The binding site on the Calx-beta domain of mouse FRAS1, an extracellular matrix protein, poses a mixed chemical problem. Its strands and loops present hydrophobic side chains and backbone hydrogen-bonding groups among acidic and basic residues, so a binder must cover nonpolar surface without stranding charges away from water. The binder was a nanobody, and both chains are numbered sequentially as shown. All structures and binding effects described here were predicted computationally, not measured.

Target sequence: ATVTISNDEDAPTIEFEEAAYQVREPAGPEAIAVLSIKVIRRGDQNRTSKIRCSTRDGSAQSGVDYYPKSRVLKFSPGVDHIFFKVEILSNEDREWHESFSLVLG

Starting nanobody: EVQLVESGGGVVQPGGSLRLSCAASGFTFSDYNLYWYRQAAGIERELIASIDTYGDTYYVDSVKGRFTISRDNSENTMYLQMNSLRAEDTGLYYCAAIDVGGLIGPEVLDLYWGQGTLVTVSS

Predicted structure:
């Protein structure tokens, strides 16, 4: 018989809660849409994990349609999620279906 | 009940400096994202600087390198240090805020506004 000894703990994984998010553009400058995105750590949560979470332009342009963010998220021991928040701006040249990406790493 | 009161505006020569303050009350200041807007005559208000609850800042290109936004949560006050002022910086400056404390999903939030403080850059 063969005995295999394996690490029984999963290496931590960090991922966004959803594959895609939708938010309506604010109607004017007196409102801001805030996209609050849950970033989830699964697996071994007994140690500190750090990961950079950033926005990246697509058809939506940083500074015009949203404020860019790049922030190192620190998962302390026992922490299984962090909210990453991005502001969506009112654009006078209102366009449907603009998008930007969220990137981990 | 949320109140924002700007101060520090005035008349300054080109190349000069001013420091604007925004005193806040009626809310948990540390839970709010904070903003400076300006409005020149005949133009819609424009967002020029922001500072979030983590202290991360953003500036539009026209003020980047000249203006510095900061916040002092112990004094419930946001500041805008404006250096190297130009004639085109003339306008009414507003502070604004939104409550992002406890926010767990996408939300469109209305800004709370101050009444504005006038900055005039002229020789």
């Amino acid at each position: 018989a063969t005995v295999t000894i394996s690490n029984d703990e999963d290496a931590p994984t960090i991922e966004f809660e959803e594959a895609a998010y939708q938010v309506r553009e604010p109607a004017g400058p007196e409102a801001i849409a805030v996209l609050s995105i849950k970033v989830i750590r699964r697996g071994d949560q007994n140690r500190t994990s750090k990961i950079r979470c950033s926005t990246r332009d697509g058809s939506a342009q940083s500074g015009v349609d949203y404020y860019p963010k790049s922030r190192v998220l620190k998962f302390s021991p026992g922490v299984d999620h962090i909210f990453f928040k991005v502001e969506i701006l009112s654009n006078e040249d209102r366009e449907w279906h603009e998008s930007f990406s969220l990137v981990l790493g | 009940e949320v109140q924002l009161v700007e101060s520090g505006g005035g008349v300054v020569q080109p190349g000069g400096s001013l420091r604007l303050s925004c005193a806040a009350s009626g809310f948990t200041f540390s839970d709010y994202n904070l903003y400076w807007y300006r409005q020149a005559a005949g133009i819609e208000r424009e967002l020029i600087a922001s500072i979030d609850t983590y202290g991360d800042t953003y500036y539009v290109d026209s003020v980047k390198g000249r203006f510095t936004i900061s916040r002092d949560n112990s004094e419930n006050t946001m500041y805008l240090q404006m250096n190297s002022l130009r004639a085109e910086d003339t306008g009414l400056y507003y502070c604004a805020a939104i409550d992002v404390g406890g926010l767990i999903g996408p939300e469109v939030l209305d800004l709370y506004w101050g009444q504005g403080t006038l900055v005039t850059v002229s020789s």

Each trial applied one or two swaps to the parent, meaning the best design up to that point. Swapped residues always belong to the binder.

## Trial 1: Y35V

Y35 in CDR1 lay against target I32 and E87 and hydrogen-bonded to E87. Y35V was predicted to be a large loss for binding and was dropped. The variant could not be placed reliably on the target. Valine probably lacked both the reach and the hydroxyl needed here.

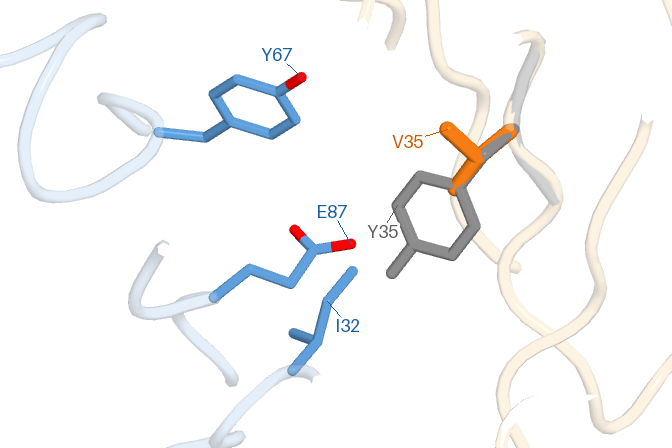
Y35V is laid onto the parent's pose, with the old side chain gray, the new one orange, and target I32, Y67 and E87 blue. Dashes in these pictures mark polar contacts in a single prediction; the text goes by what most predictions agree on, which may be fewer bonds.

## Trial 2: Y58V and P106W

Y58 in CDR2 touched target G63, Y67 and P68, while P106 in CDR3 touched target V23 and L35. The Y58V/P106W variant was expected to bind about as well as the parent, which was retained. V58 kept target Y67 and P68, and W106 added target R24. Binder G105 gained a backbone hydrogen bond with target S36, but binder D56 lost its salt bridge to target R71. Gains and losses may have cancelled.

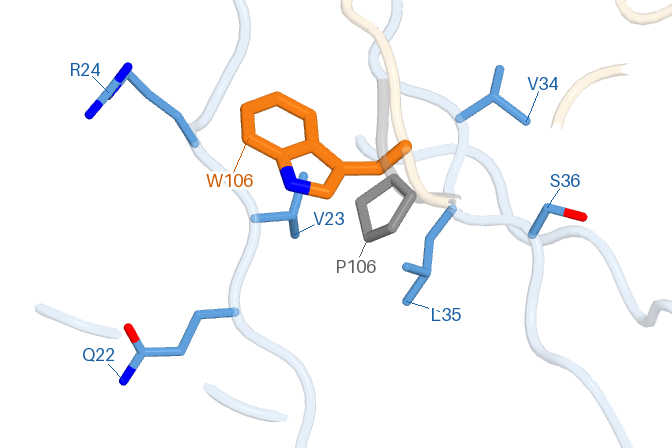
P106W is shown with target V23, R24 and L35.

## Trial 3: N33R

N33 in CDR1 hydrogen-bonded to target E87. N33R was computed to be strongly unfavorable for binding and was discarded. No dependable binding geometry emerged. Although arginine could in principle pair with glutamate, it may have been too long for this space.

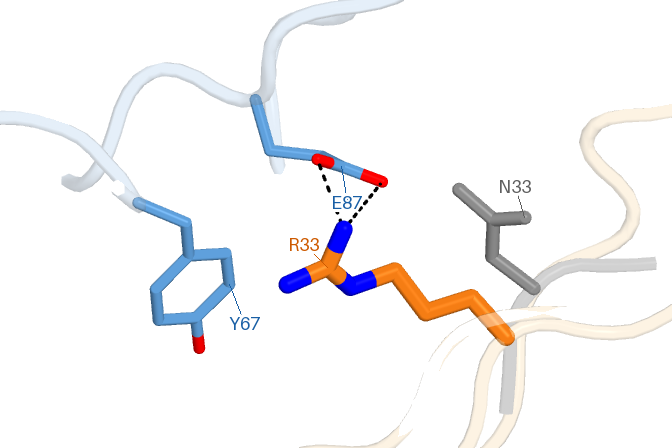
N33R is shown with target Y67 and E87.

## Trial 4: G105Q and L111V

In CDR3, G105 only grazed target V34 and S36. L111 rested on target E30 and I32 and shared a backbone hydrogen bond with E30. With G105Q and L111V, the complex was predicted to be less stable, so the parent stood. The variant's position on the target was uncertain. Loss of glycine's conformational freedom, loss of leucine's reach, or both could have been responsible.

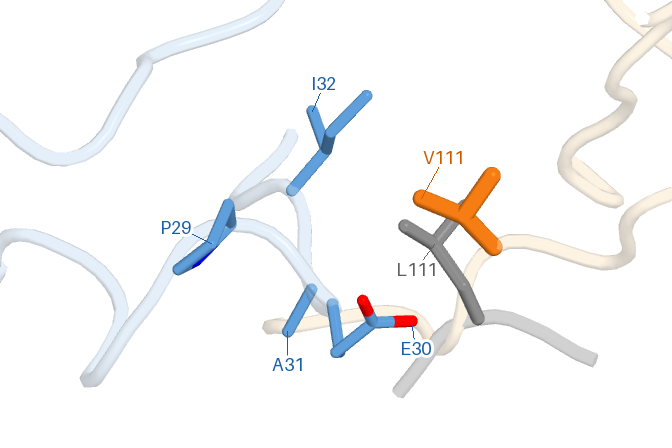
L111V is shown with target P29, E30, A31 and I32.

## Trial 5: I104P

I104 in CDR3 leaned on target F83. The modeled complex suggested that I104P left binding essentially unchanged, and the swap was not kept. P104 made only glancing contact with target S36 and F83, and binder S50 lost contact with target Y67. Close packing at position 104 appeared to contribute little.

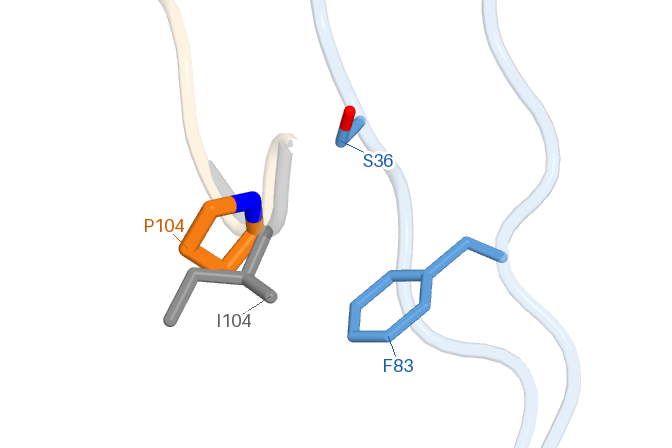
I104P is shown with target S36 and F83.

## Trial 6: Y54D and L109F

Y54 in CDR2 lay against target R71. L109 in CDR3 touched target V34 and paired through its backbone with target I32. Together, Y54D and L109F were a predicted gain for binding, and both were carried forward.

D54 stayed against target R71, gained a backbone hydrogen bond to it, and formed a salt bridge with target K69. F109 kept the leucine's contacts. Binder G105 gained a backbone bond with target S36, binder V100 traded its hydrogen bond to target K85 for packing, and binder S50 left target Y67. An acid plausibly suited the basic patch, and phenylalanine may have covered V34 better, but the trial did not separate the two effects.

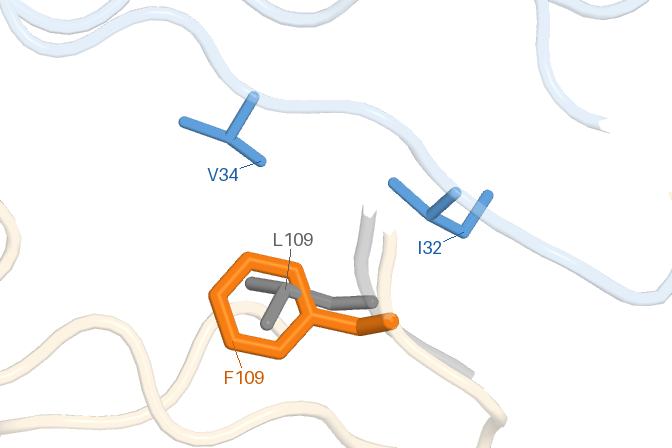
L109F is shown with target I32 and V34.

## Trial 7: F109N and L111V

F109 covered target V34 and was backbone-bonded to target I32, while L111 touched target E30 and I32. The F109N/L111V variant was expected to bind far less avidly than the parent and was rejected. Its contacts could not be assigned with confidence. Both swaps removed hydrophobic surface from this end of CDR3, a likely cause, though their individual shares were unknown.

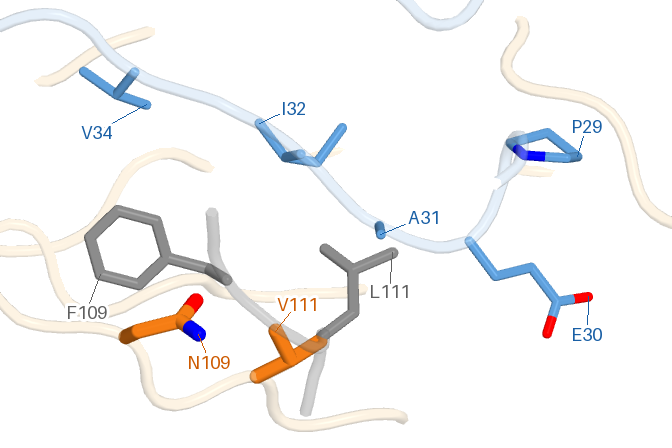
F109N and L111V are laid onto the parent's pose beside target E30, I32 and V34.

## Trial 8: P106Y

P106 sat against target V23 and L35. P106Y was computed to be favorable for binding and entered the parent. Y106 kept those contacts, extended to target A33, V34 and I88, and hydrogen-bonded to the backbone of target R24. The ring probably filled a hydrophobic recess while the hydroxyl found a polar partner.

Elsewhere, binder D54 settled against target K69 and binder V108 left target A33. Hydrogen bonds from binder N33 to target E87 and from binder Y37 to the target P29 backbone were lost, so neither appeared essential.

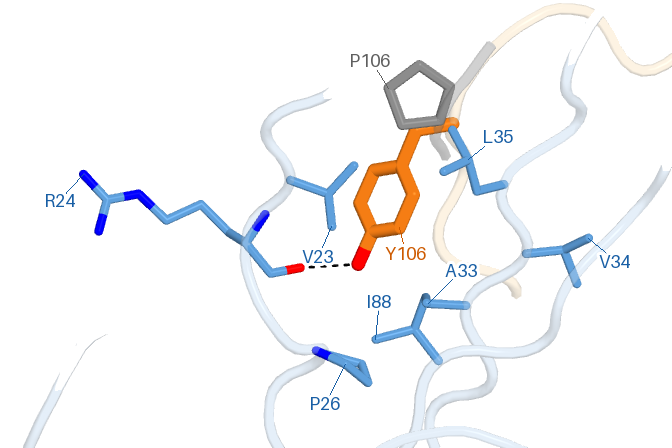
P106Y is shown with target V23, R24, A33, V34, L35 and I88.

## Trial 9: I104T

I104 still rested on target F83. With I104T, the complex was predicted to be about as stable as before, and the parent was unchanged. T104 also touched F83. Binder N33 regained its bond to target E87, while binder Y58 lost its packing and hydrogen bond with target P68. As with proline, the result suggested a tolerant position.

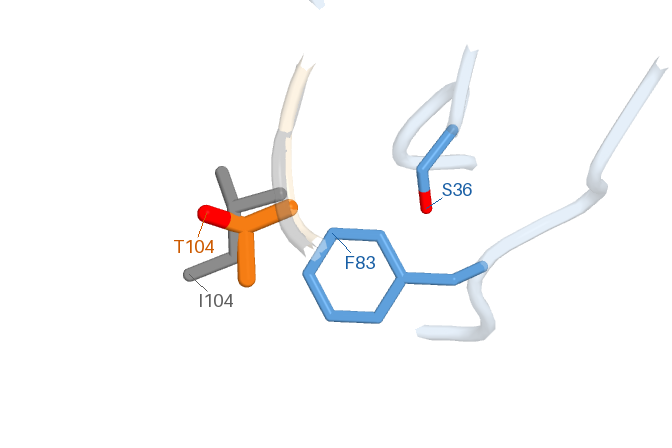
I104T is shown with target S36 and F83.

## Trial 10: D56Y and Y106M

D56 in CDR2 formed a salt bridge with target R71. Y106 contacted target V23, A33, V34, L35 and I88 and bonded to the R24 backbone. The modeled complex suggested that D56Y with Y106M loosened binding, and neither was kept.

Y56 gave up the salt bridge, instead touching target K69 and hydrogen-bonding to the target S70 backbone, while binder D54 took up a bridge to R71. M106 reached only target V23 and L35. Reduced coverage at 106 was a plausible cause, although removing the acid at 56 could also have mattered.

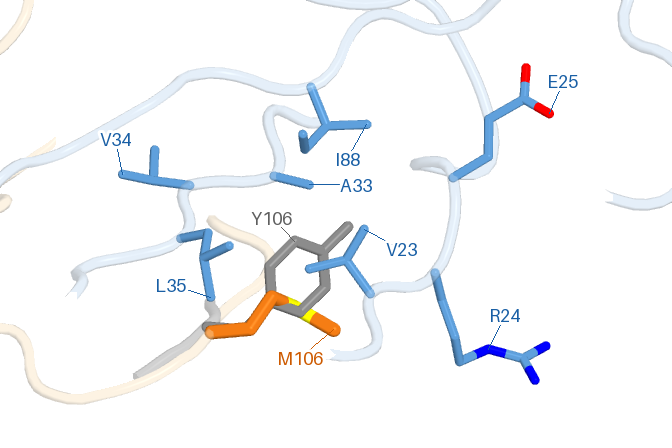
Y106M is shown with target V23, R24, L35 and I88.

## Trial 11: L111P

L111 lay against target E30 and I32. L111P was a predicted gain for binding and was carried forward. P111 retained only the I32 contact, and binder Y58 no longer touched target P68, so the contacts did not explain the gain. Proline may have stiffened CDR3 in its bound shape.

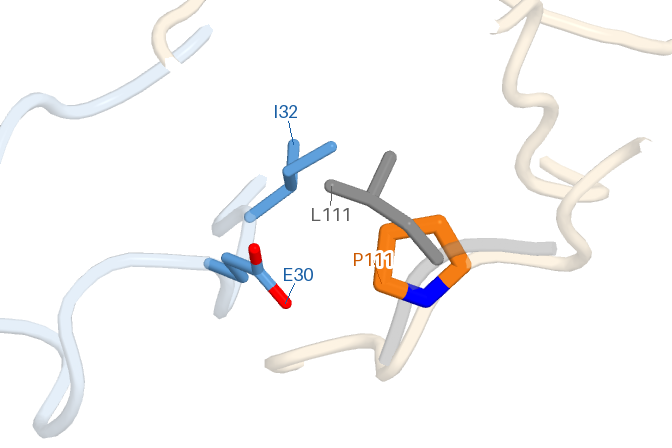
L111P is shown with target E30 and I32.

## Trial 12: Y106R

Y106 nestled among target V23, R24, A33, V34, L35 and I88, bonded to the R24 backbone. The Y106R variant was expected to bind much less avidly than the parent and was dropped. R106 hydrogen-bonded to the target Q22 backbone but packed only against V23 and L35. A flexible, charged side chain was probably a poor substitute for a ring on this largely nonpolar surface.

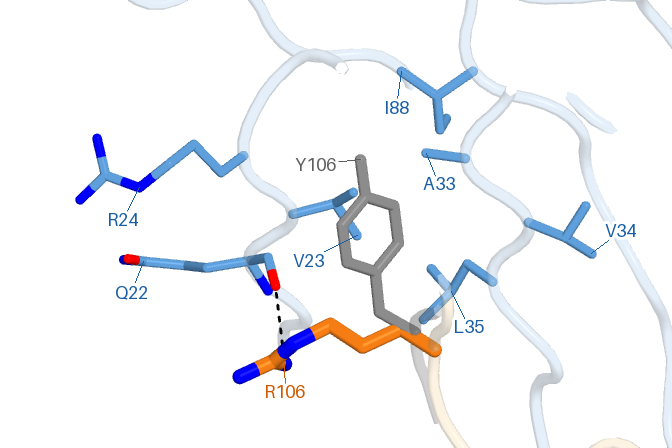
Y106R is shown with target Q22, V23, R24, L35 and I88.

## Trial 13: D56L and Y58A

D56 paired with target R71, and Y58 touched target Y67. D56L with Y58A was computed to be unfavorable for binding, and the parent stood. L56 lay against target K69 with no salt bridge, while A58 still reached Y67. The cost could have come from the missing charge, the missing ring, or both.

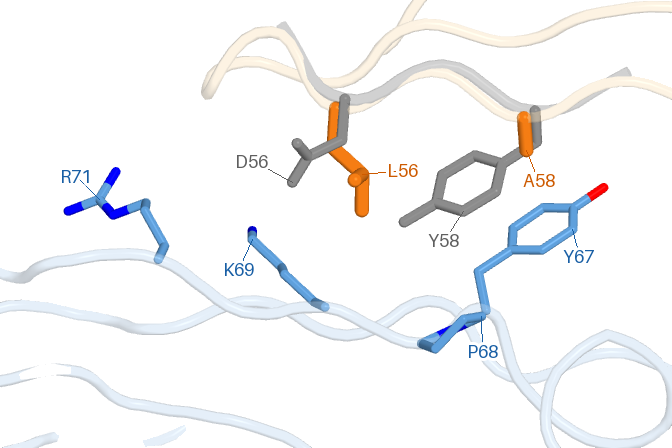
D56L and Y58A are shown with target Y67, P68, K69 and R71.

## Trial 14: V100E

V100 in CDR3 sat against target V34 and K85. With V100E, the complex was predicted to be far less stable, and the swap was rejected. E100 made a salt bridge and a backbone hydrogen bond to K85 but lost V34, and binder D54 no longer packed against target K69. The new ion pair apparently could not repay the lost hydrophobic contact and the cost of desolvating a carboxylate.

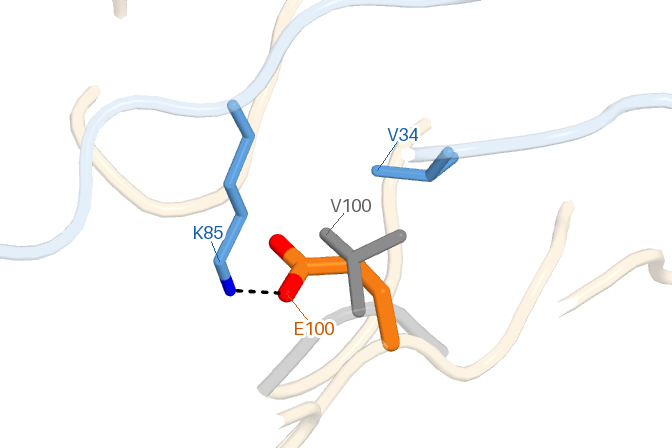
V100E is shown with target V34 and K85.

## Trial 15: Y58M and P111R

Y58 contacted target Y67, and P111 contacted target I32. The modeled complex suggested that Y58M with P111R weakened binding, so neither was adopted. M58 kept Y67. R111 kept I32 and engaged target E30 through packing, a salt bridge and a hydrogen bond to its backbone. However, binder framework residues R45 and W113 lost their respective salt bridge and packing with E30. The arginine may merely have displaced existing partners while giving up proline's rigidity, though a cost from Y58M could not be excluded.

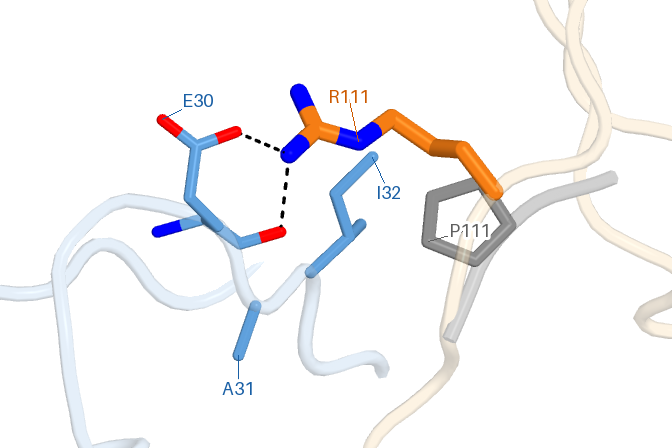
P111R is shown with target E30, A31 and I32.

## Trial 16: F109R

F109 lay over target V34 and shared a backbone hydrogen bond with target I32. F109R was predicted to be a large loss for binding and was discarded. R109 preserved the backbone bond but lost V34. Among other shifts, binder D54 moved its salt bridge from target K69 to R71. Backbone pairing here seemed insufficient without a hydrophobic side chain, consistent with the earlier asparagine variant.

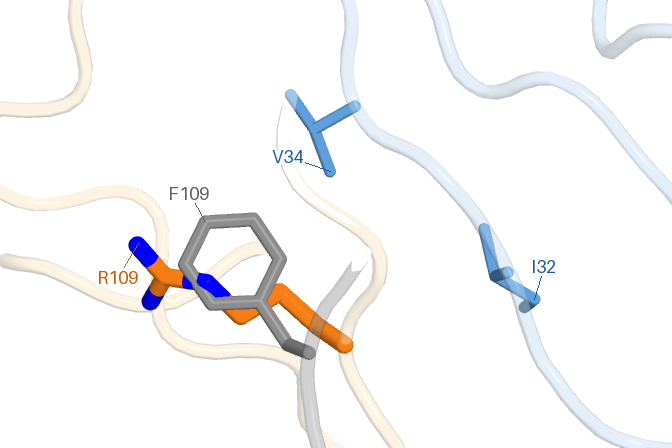
F109R is shown with target I32 and V34.

## Trial 17: V100F

In the parent, V100 touched target V34 and K85. V100F was computed to be strongly unfavorable for binding and was not kept. F100 held both contacts and added target E87. However, binder Y35 left target I32, binder D52 lost its salt bridge to target K69, and binder D54 lost its packing there. The larger ring probably pushed other parts of the interface out of place.

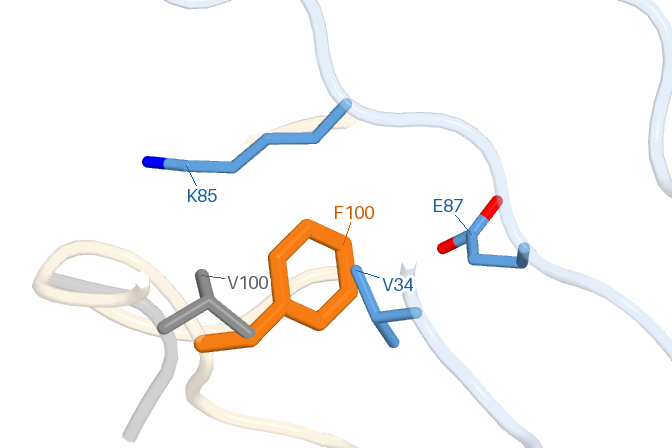
V100F is shown with target V34, K85 and E87.

## The final design

The best design came from trial 11 and carried Y54D, P106Y, L109F and L111P. It was predicted to bind far better than the starting nanobody, with moderate confidence in the modeled interface.

Final sequence: EVQLVESGGGVVQPGGSLRLSCAASGFTFSDYNLYWYRQAAGIERELIASIDTDGDTYYVDSVKGRFTISRDNSENTMYLQMNSLRAEDTGLYYCAAIDVGGLIGYEVFDPYWGQGTLVTVSS

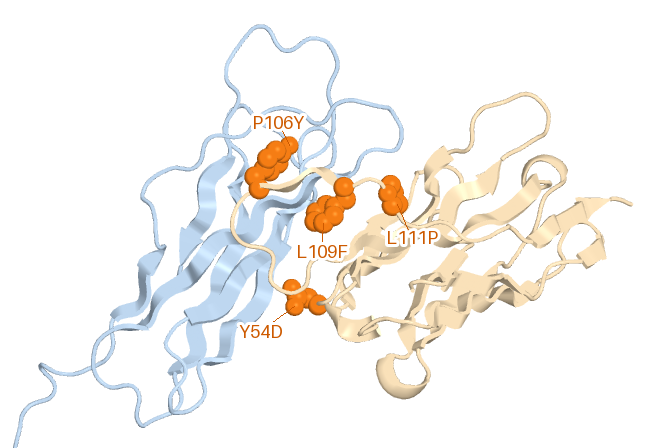
The whole final complex is shown with the target pale blue, the binder pale orange, and side chains that differ from the start as orange spheres.

## What the target wants from a binder

The predictions favored a CDR3 that paired with a target strand, through backbone bonds from binder G105, E107 and F109 to target S36, V34 and I32, and covered the adjacent hydrophobic surface. The preferred binder side chains were tyrosine at 106, a large hydrophobic residue at 109, compact valine at 100 and proline at 111. Position 104 was tolerant. Outside CDR3, the predictions favored keeping binder Y35 against target I32 and E87, with binder acids D52, D54 and D56 facing target K69 and R71, although none of these acids was tested alone.

The predictions disfavored charge at binder positions 100, 106 and 109, bulky replacements at 33 and 100, and a shortened side chain at 35. In these models, a new salt bridge did not make up for lost hydrophobic packing or displaced contacts.